The target is a head decoration protein from Cupriavidus, and the binder is a 119-residue nanobody.

Target sequence: MQILQEGNHTAEFLLSEGPGQISREQGVLAPTAAALPSGQVLAKNADGKFEPFEEADVATQPAEAVLYGAVPASAVDQPISYIARLAEVAQARLTGYTIAAKAGLASKNIIVR

Starting nanobody: QVQLVESGGGLVQAGGSLRLSCAASGITSSDYNTGWYRQAPGKERELVAGIRSSDNKRYYADSVKGRFTISRDNAKNTVYLQMNSLKPEDTAVYYCAASGEENPFEPYWGQGTQVTVSS

The predicted pose of the binder on its target:
């Protein structure tokens, strides 16, 4: 991996989640120019694939998930694991979080602390 | 049988330009996410640029933004990488990769084309 700075370890953002696998899902991440760390705030595009959340797009693509396992930059779709619901997350350990993301995450019962 | 054939590499002085081509056969290039990767000796392969099939969004690694442009010519079934303001650090083998519905996570790869930028 070519990331040269210390980043979040897997799930460092995650303060609590529901029992079993109720909080986690598998999905598809659309191509991305940069590697994404665990804790990246995600939104879903019109094709149903995830992208990094962008505040400028919040009206049409609200935040709705948080990336569980880190992924590399990719010119192709990637399988991902993400927090979909019923979890508490530490704001300081999220990547790409802005206050504009809070309502969308809360609508999935993903509580930013 | 799917084939991706890169061409256009070569030796160029720093500050120069090259255009790489990725000619596809066995697929319709516009239906595929297509991208350029590069690998320098002793380094891991890295994403350079890509174009998404669903909306034709183009994206670039930070190290090449403003210098490289990806484009697609559907009539020729070819994706291009226009590389301007080349630096010695751009020296690498450049690979084309494509993925579509039948191979969403495991791209088809070309054989690569060498780009060498002399100082």
């Amino acid at each position: 991996m070519q990331i040269l700075q210390e980043g979040n370890h897997t799930a460092e953002f995650l303060l609590s989640e529901g029992p079993g696998q109720i909080s986690r899902e598998q999905g598809v991440l659309a191509p991305t120019a940069a590697a994404l760390p665990s804790g990246q705030v995600l939104a879903k595009n019109a094709d149903g694939k995830f992208e990094p959340f962008e505040e400028a797009d919040v009206a049409t693509q609200p935040a709705e998930a948080v990336l569980y396992g880190a992924v590399p930059a990719s010119a192709v779709d990637q399988p991902i694991s993400y927090i979909a619901r019923l979890a508490e997350v530490a704001q300081a350990r999220l990547t790409g979080y802005t206050i504009a993301a809070k309502a969308g995450l809360a609508s999935k019962n993903i509580i930013v602390r | 049988q799917v084939q991706l054939v890169e061409s256009g590499g070569g030796l160029v002085q720093a500050g120069g330009s090259l255009r790489l081509s990725c000619a596809a056969s066995g697929i319709t290039s516009s239906d595929y996410n297509t991208g350029w990767y590069r690998q320098a000796p002793g380094k891991e392969r890295e994403l350079v640029a890509g174009i998404r099939s669903s909306d034709n969004k183009r994206y670039y690694a930070d190290s090449v933004k403003g210098r490289f442009t990806i484009s697609r010519d559907n009539a020729k079934n070819t994706v291009y990488l226009q590389m301007n303001s080349l630096k010695p650090e751009d020296t690498a083998v450049y690979y084309c990769a494509a993925s579509g519905e039948e191979n969403p996570f495991e791209p088809y790869w070309g054989q690569g084309t060498q780009v060498t930028v002399s100082s």

Residues are numbered sequentially along each chain, not by an antibody scheme. The site centres on two target loops, A30 to A33 and A73 to D77, bordered by V28, N45, D47, E51, Q78 and P79. It mixes small nonpolar side chains with acidic ones. Every structure and binding effect described here is computed, not measured. All mutations are in the binder, and each step is made on, and compared with, the working design, the best so far.

Step 1 combines R52->Y and S54->N in CDR2. R52 rests on target P31 and forms a salt bridge with E51, while S54 grazes target D47. The complex bearing both mutations is likely much looser than with the working design. No reliable pose emerges. Tyrosine cannot replace arginine's charge, a plausible cause, though the two mutations are not separated.

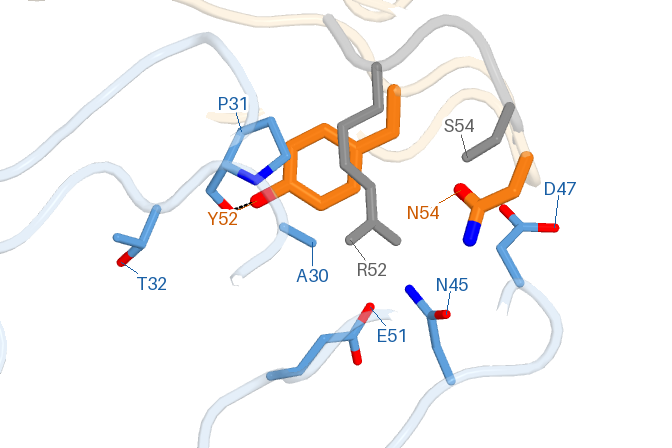
R52->Y and S54->N near target P31, D47 and E51, with old side chains gray, new ones orange and target residues blue. The close-ups each come from a single predicted structure, whose polar contacts are dashed; a bond that most other predictions lack is treated as absent in the text.

Step 2 is P107->L in CDR3, where the proline lies against target V76. The computed call is that binding is down. The nanobody's placement becomes uncertain. Leucine is also nonpolar, so the compact shape or stiffness of the ring may be what matters.

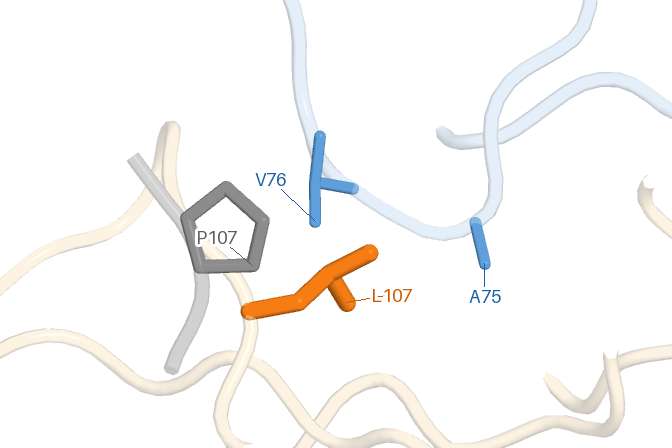
P107->L beside target A75 and V76.

Step 3 is S29->A, at a CDR1 position with no lasting target contact. Once it is in the sequence, affinity is expected to be lower. Alanine makes no steady contact either, so the interface does not explain the result.

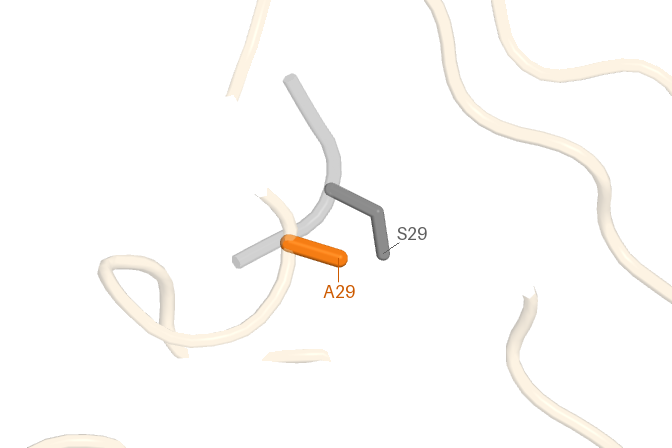
S29->A, with no target residue near enough to draw.

Step 4 is P104->Y in CDR3, where the proline brushes target V76 and D77. The predicted outcome is a large loss of affinity. The variant cannot be placed with confidence. An aromatic ring may be too bulky here, or may change how CDR3 folds.

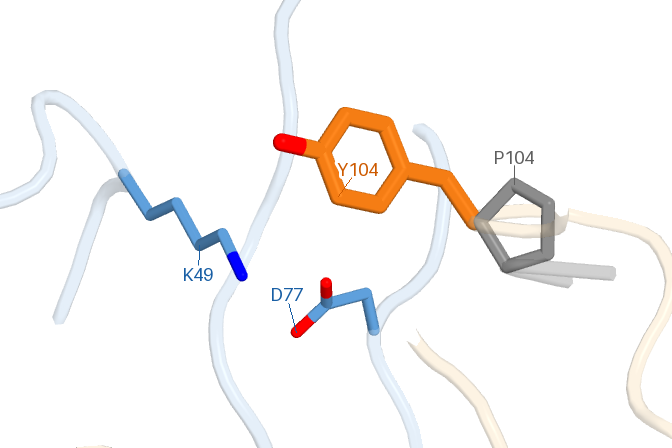
P104->Y with target K49 and D77.

Step 5 is S54->P, replacing the serine that grazes target D47. This complex is predicted to be tighter than with the working design, and the mutation is carried forward. Proline also makes only marginal contact with D47. Its ring restricts the backbone, so the benefit may come from holding CDR2 in a suitable shape.

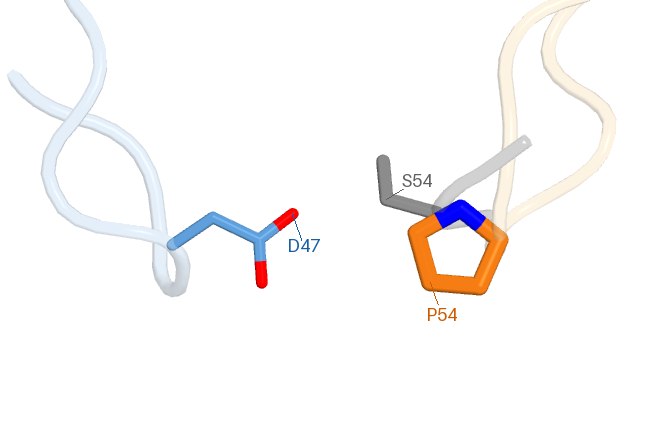
S54->P next to target D47.

Step 6 is R52->N, at the arginine touching target P31 and paired with E51. The computed call is that binding is down. Asparagine keeps the P31 contact but loses the salt bridge. As with tyrosine earlier, this suggests that the position needs a long, positive side chain to reach the glutamate.

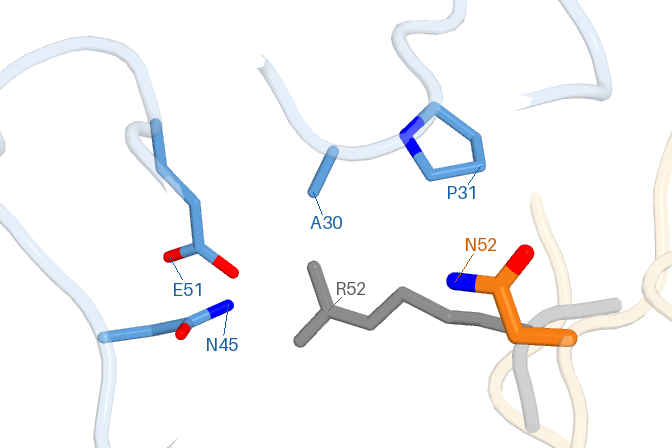
R52->N among target A30, P31, N45 and E51.

Step 7 combines N33->S in CDR1 with S99->I in CDR3. N33 sits against target P31, and S99 against target V76. With both mutations in place, affinity is expected to be much lower. There is no dependable pose to inspect. Serine may be too short at 33, or branched isoleucine may crowd V76, and either could account for the drop.

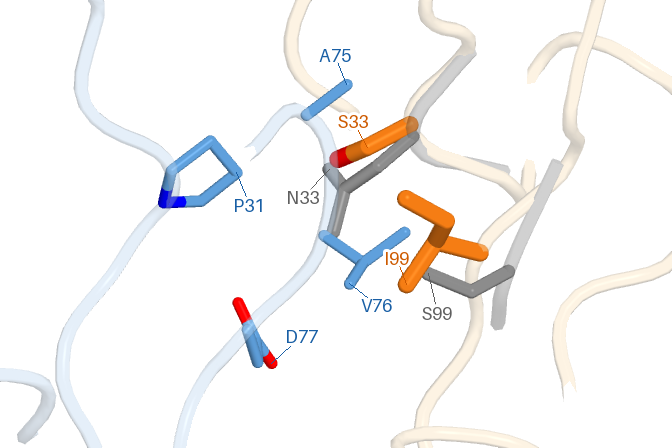
N33->S and S99->I laid onto the earlier design's pose, with target P31, A75, V76 and D77.

Step 8 is K57->S in CDR2, where the lysine only just reaches target E51. The predicted outcome is a large loss of affinity. The binding arrangement is no longer well defined. So light a contact hardly explains this, but charges act at a distance, and the lysine may help offset the acidic patch around E51.

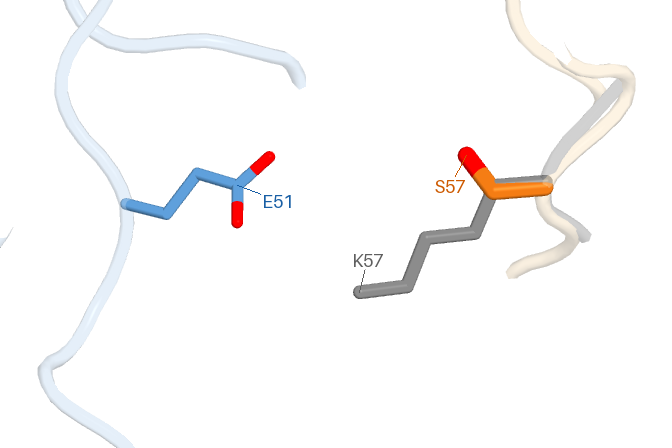
K57->S overlaid on the earlier design's pose, near target E51.

Step 9 combines T34->I in CDR1 with R58->P in CDR2. Neither old residue is in steady contact with the target. The resulting complex is likely tighter by the computation, and both mutations join the working design. The new residues make no steady contact either, but binder P54 now settles against target D47, and binder P104 gains a backbone-to-backbone hydrogen bond with target D77. The effect looks indirect, perhaps through loop positioning, and cannot be assigned to either mutation alone.

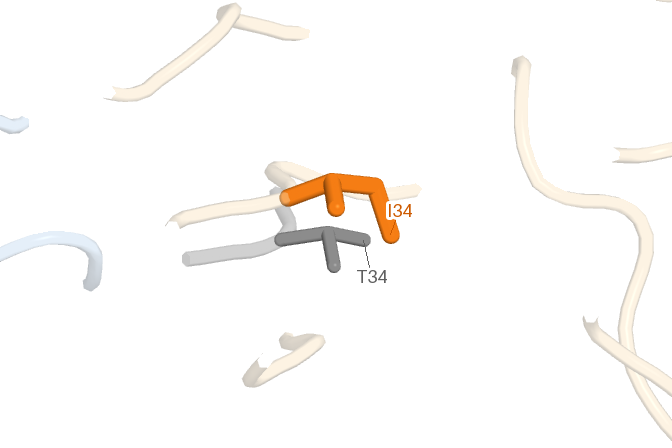
T34->I, with no target residue within drawing range.

Step 10 combines P104->L and F105->L. P104 holds that backbone hydrogen bond, and F105 lies across target D77, Q78 and P79. The computed call is that binding is sharply down. The modelled pose is too uncertain to give contacts. Leucine probably covers this stretch less well than a flat aromatic ring, although the change at 104 may contribute too.

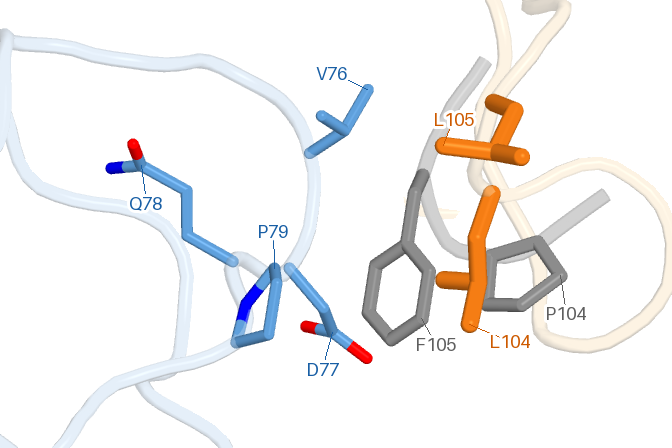
P104->L and F105->L laid onto the earlier design's pose, with target V76 to P79.

Step 11 is P54->A, at the proline now resting on target D47. Once alanine is there, affinity is expected to be much lower. It only skims D47, binder R52 loses a contact with target A30, and binder K57 loses a salt bridge that the working design makes with target E51. These changes along the loop support the idea that proline organises CDR2.

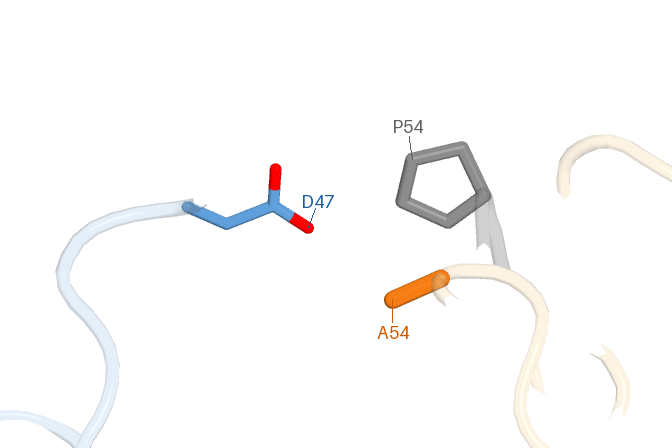
P54->A beside target D47.

Step 12 combines S29->V with P54->S. S29 has no steady partner, and P54 leans on target D47. The predicted outcome is a loss of affinity. V29 likewise finds no partner, while S54 lightly touches target N45, D47 and E51. Binder N33 gains a hydrogen bond to target D77, and binder R52 gains one to the backbone of target P31, but the K57 salt bridge goes. A more flexible CDR2 may outweigh the added bonds, though valine could share the blame.

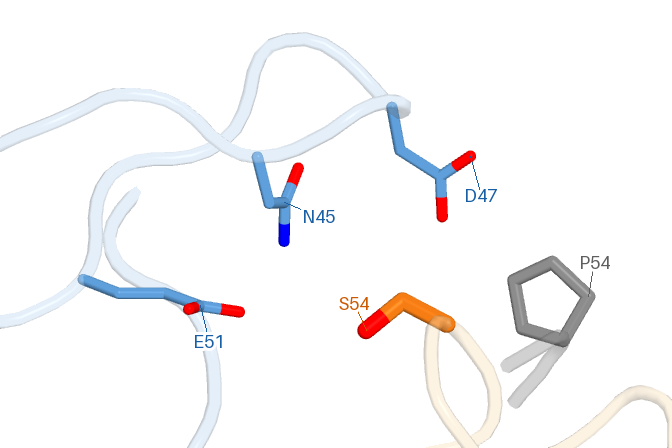
P54->S with target N45, D47 and E51.

Step 13 combines S99->G and P104->E. S99 contacts target V76, and the P104 backbone bonds to target D77. The complex bearing this pair is predicted to be tighter, and both mutations are kept. G99 only grazes V76, and E104 brushes V76 and D77. Binder N33 gains its hydrogen bond to D77, while the K57 salt bridge is lost, so that bridge appears dispensable. Glycine may make room, or CDR3 may relax without the proline, but the two contributions cannot be separated.

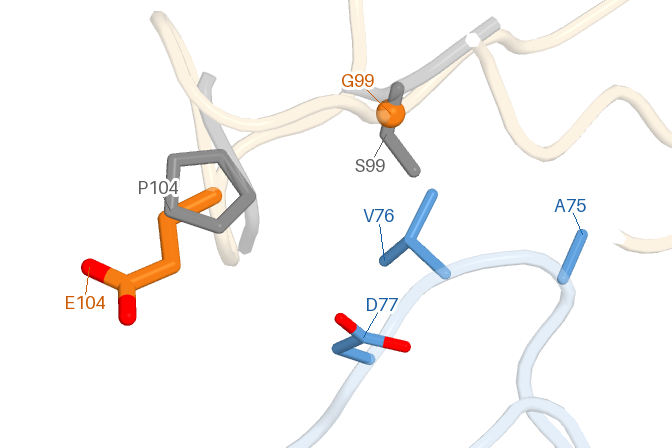
S99->G and P104->E near target A75, V76 and D77.

Step 14 combines Y59->L in CDR2 with P107->I. Y59 spans target P31, T32 and A33, and P107 meets target V76. The computed call is that binding is down. L59 no longer reaches A33, while I107 keeps the V76 contact and binder N33 adds one there. The reduced coverage at 59 may matter, as may losing P107, given step 2.

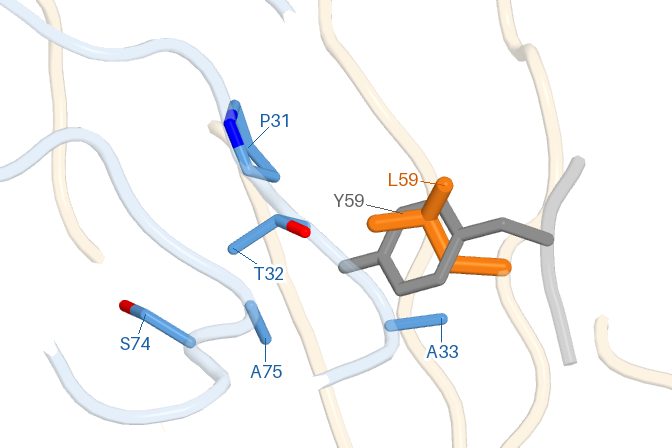
Y59->L with target P31, T32, A33, S74 and A75.

Step 15 combines P54->A and G99->A. P54 rests on target D47, and G99 scarcely reaches target V76. With both alanines in the sequence, affinity is expected to be lower. A54 only brushes D47, and A99 sits against V76. Binder E104 gains a salt bridge with target K49, but binder N33 loses its hydrogen bond to target D77. P54->A was unfavorable alone and could explain the result, leaving the effect of A99 unclear.

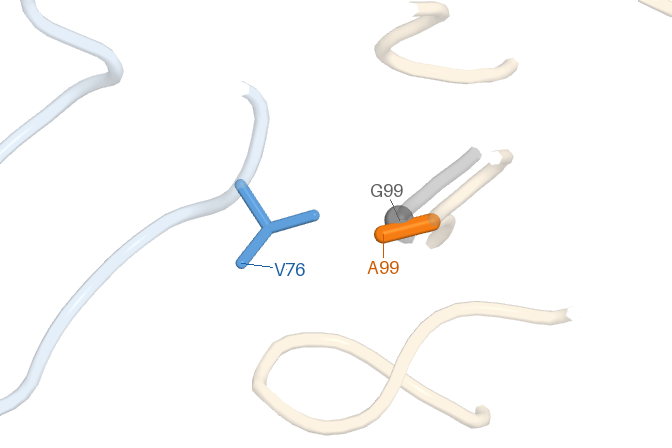
G99->A next to target V76.

Step 16 combines G35->E in CDR1 with F105->I. G35 just touches target A75, and F105 covers target V28, D77, Q78 and P79. The predicted outcome is a large loss of affinity. No trustworthy pose results. Glutamate may force a charge into a tight nonpolar space, and isoleucine lacks the ring's broad face, so either could be responsible.

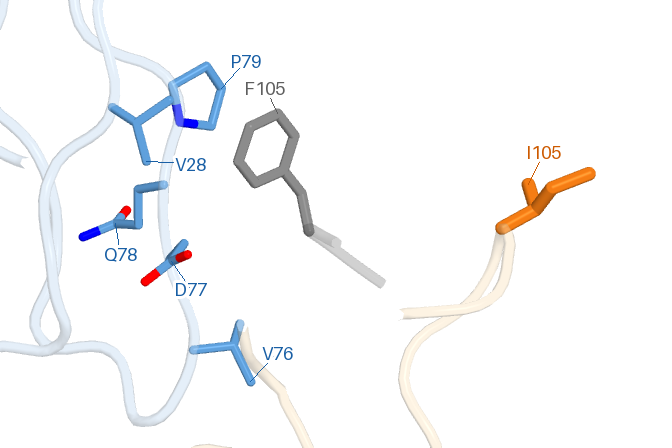
F105->I overlaid on the earlier design's pose, with target V28 and V76 to P79.

The best design overall is the one from step 13. It carries T34->I, S54->P, R58->P, S99->G and P104->E, has a confidently modelled interface, and is predicted to bind far better than the starting nanobody.

Final nanobody: QVQLVESGGGLVQAGGSLRLSCAASGITSSDYNIGWYRQAPGKERELVAGIRSPDNKPYYADSVKGRFTISRDNAKNTVYLQMNSLKPEDTAVYYCAAGGEENEFEPYWGQGTQVTVSS

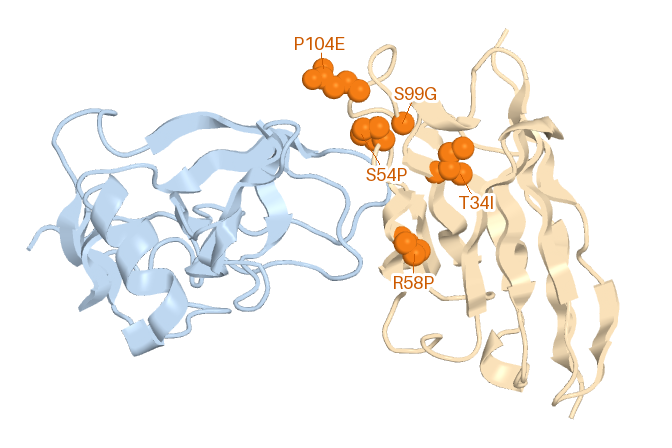
The whole final complex, with the target pale blue, the binder pale orange and side chains that differ from the start as orange spheres.

Against this target, the predictions favor broad or nonpolar side chains laid over the two loops. Binder Y59 covers target P31 to A33, binder F105 covers target V28 and D77 to P79, and compact binder P107 meets target V76. Binder N33 bridges the loops by touching target P31 and hydrogen bonding to D77. In the framework, Y37 bonds to the backbone of target A75 and L47 lies along target A73 to A75, though neither was varied.

At the acidic edge, the predictions favor a long, positive R52 paired with target E51, lysine at binder position 57, and proline at 54 against target D47. Binder D55 remains near the like-charged E51, an untested possible liability. The binder pairs I34 with P58 and G99 with E104 are favored despite little direct contact, probably through loop shape.

The predictions argue against removing the positive charge at binder position 52 or 57, and against replacing P54, P107 or S29. They also disfavor tyrosine at 104 and, on the evidence of paired mutations only, aliphatic replacements for Y59 or F105 and bulky residues at 35 or 99.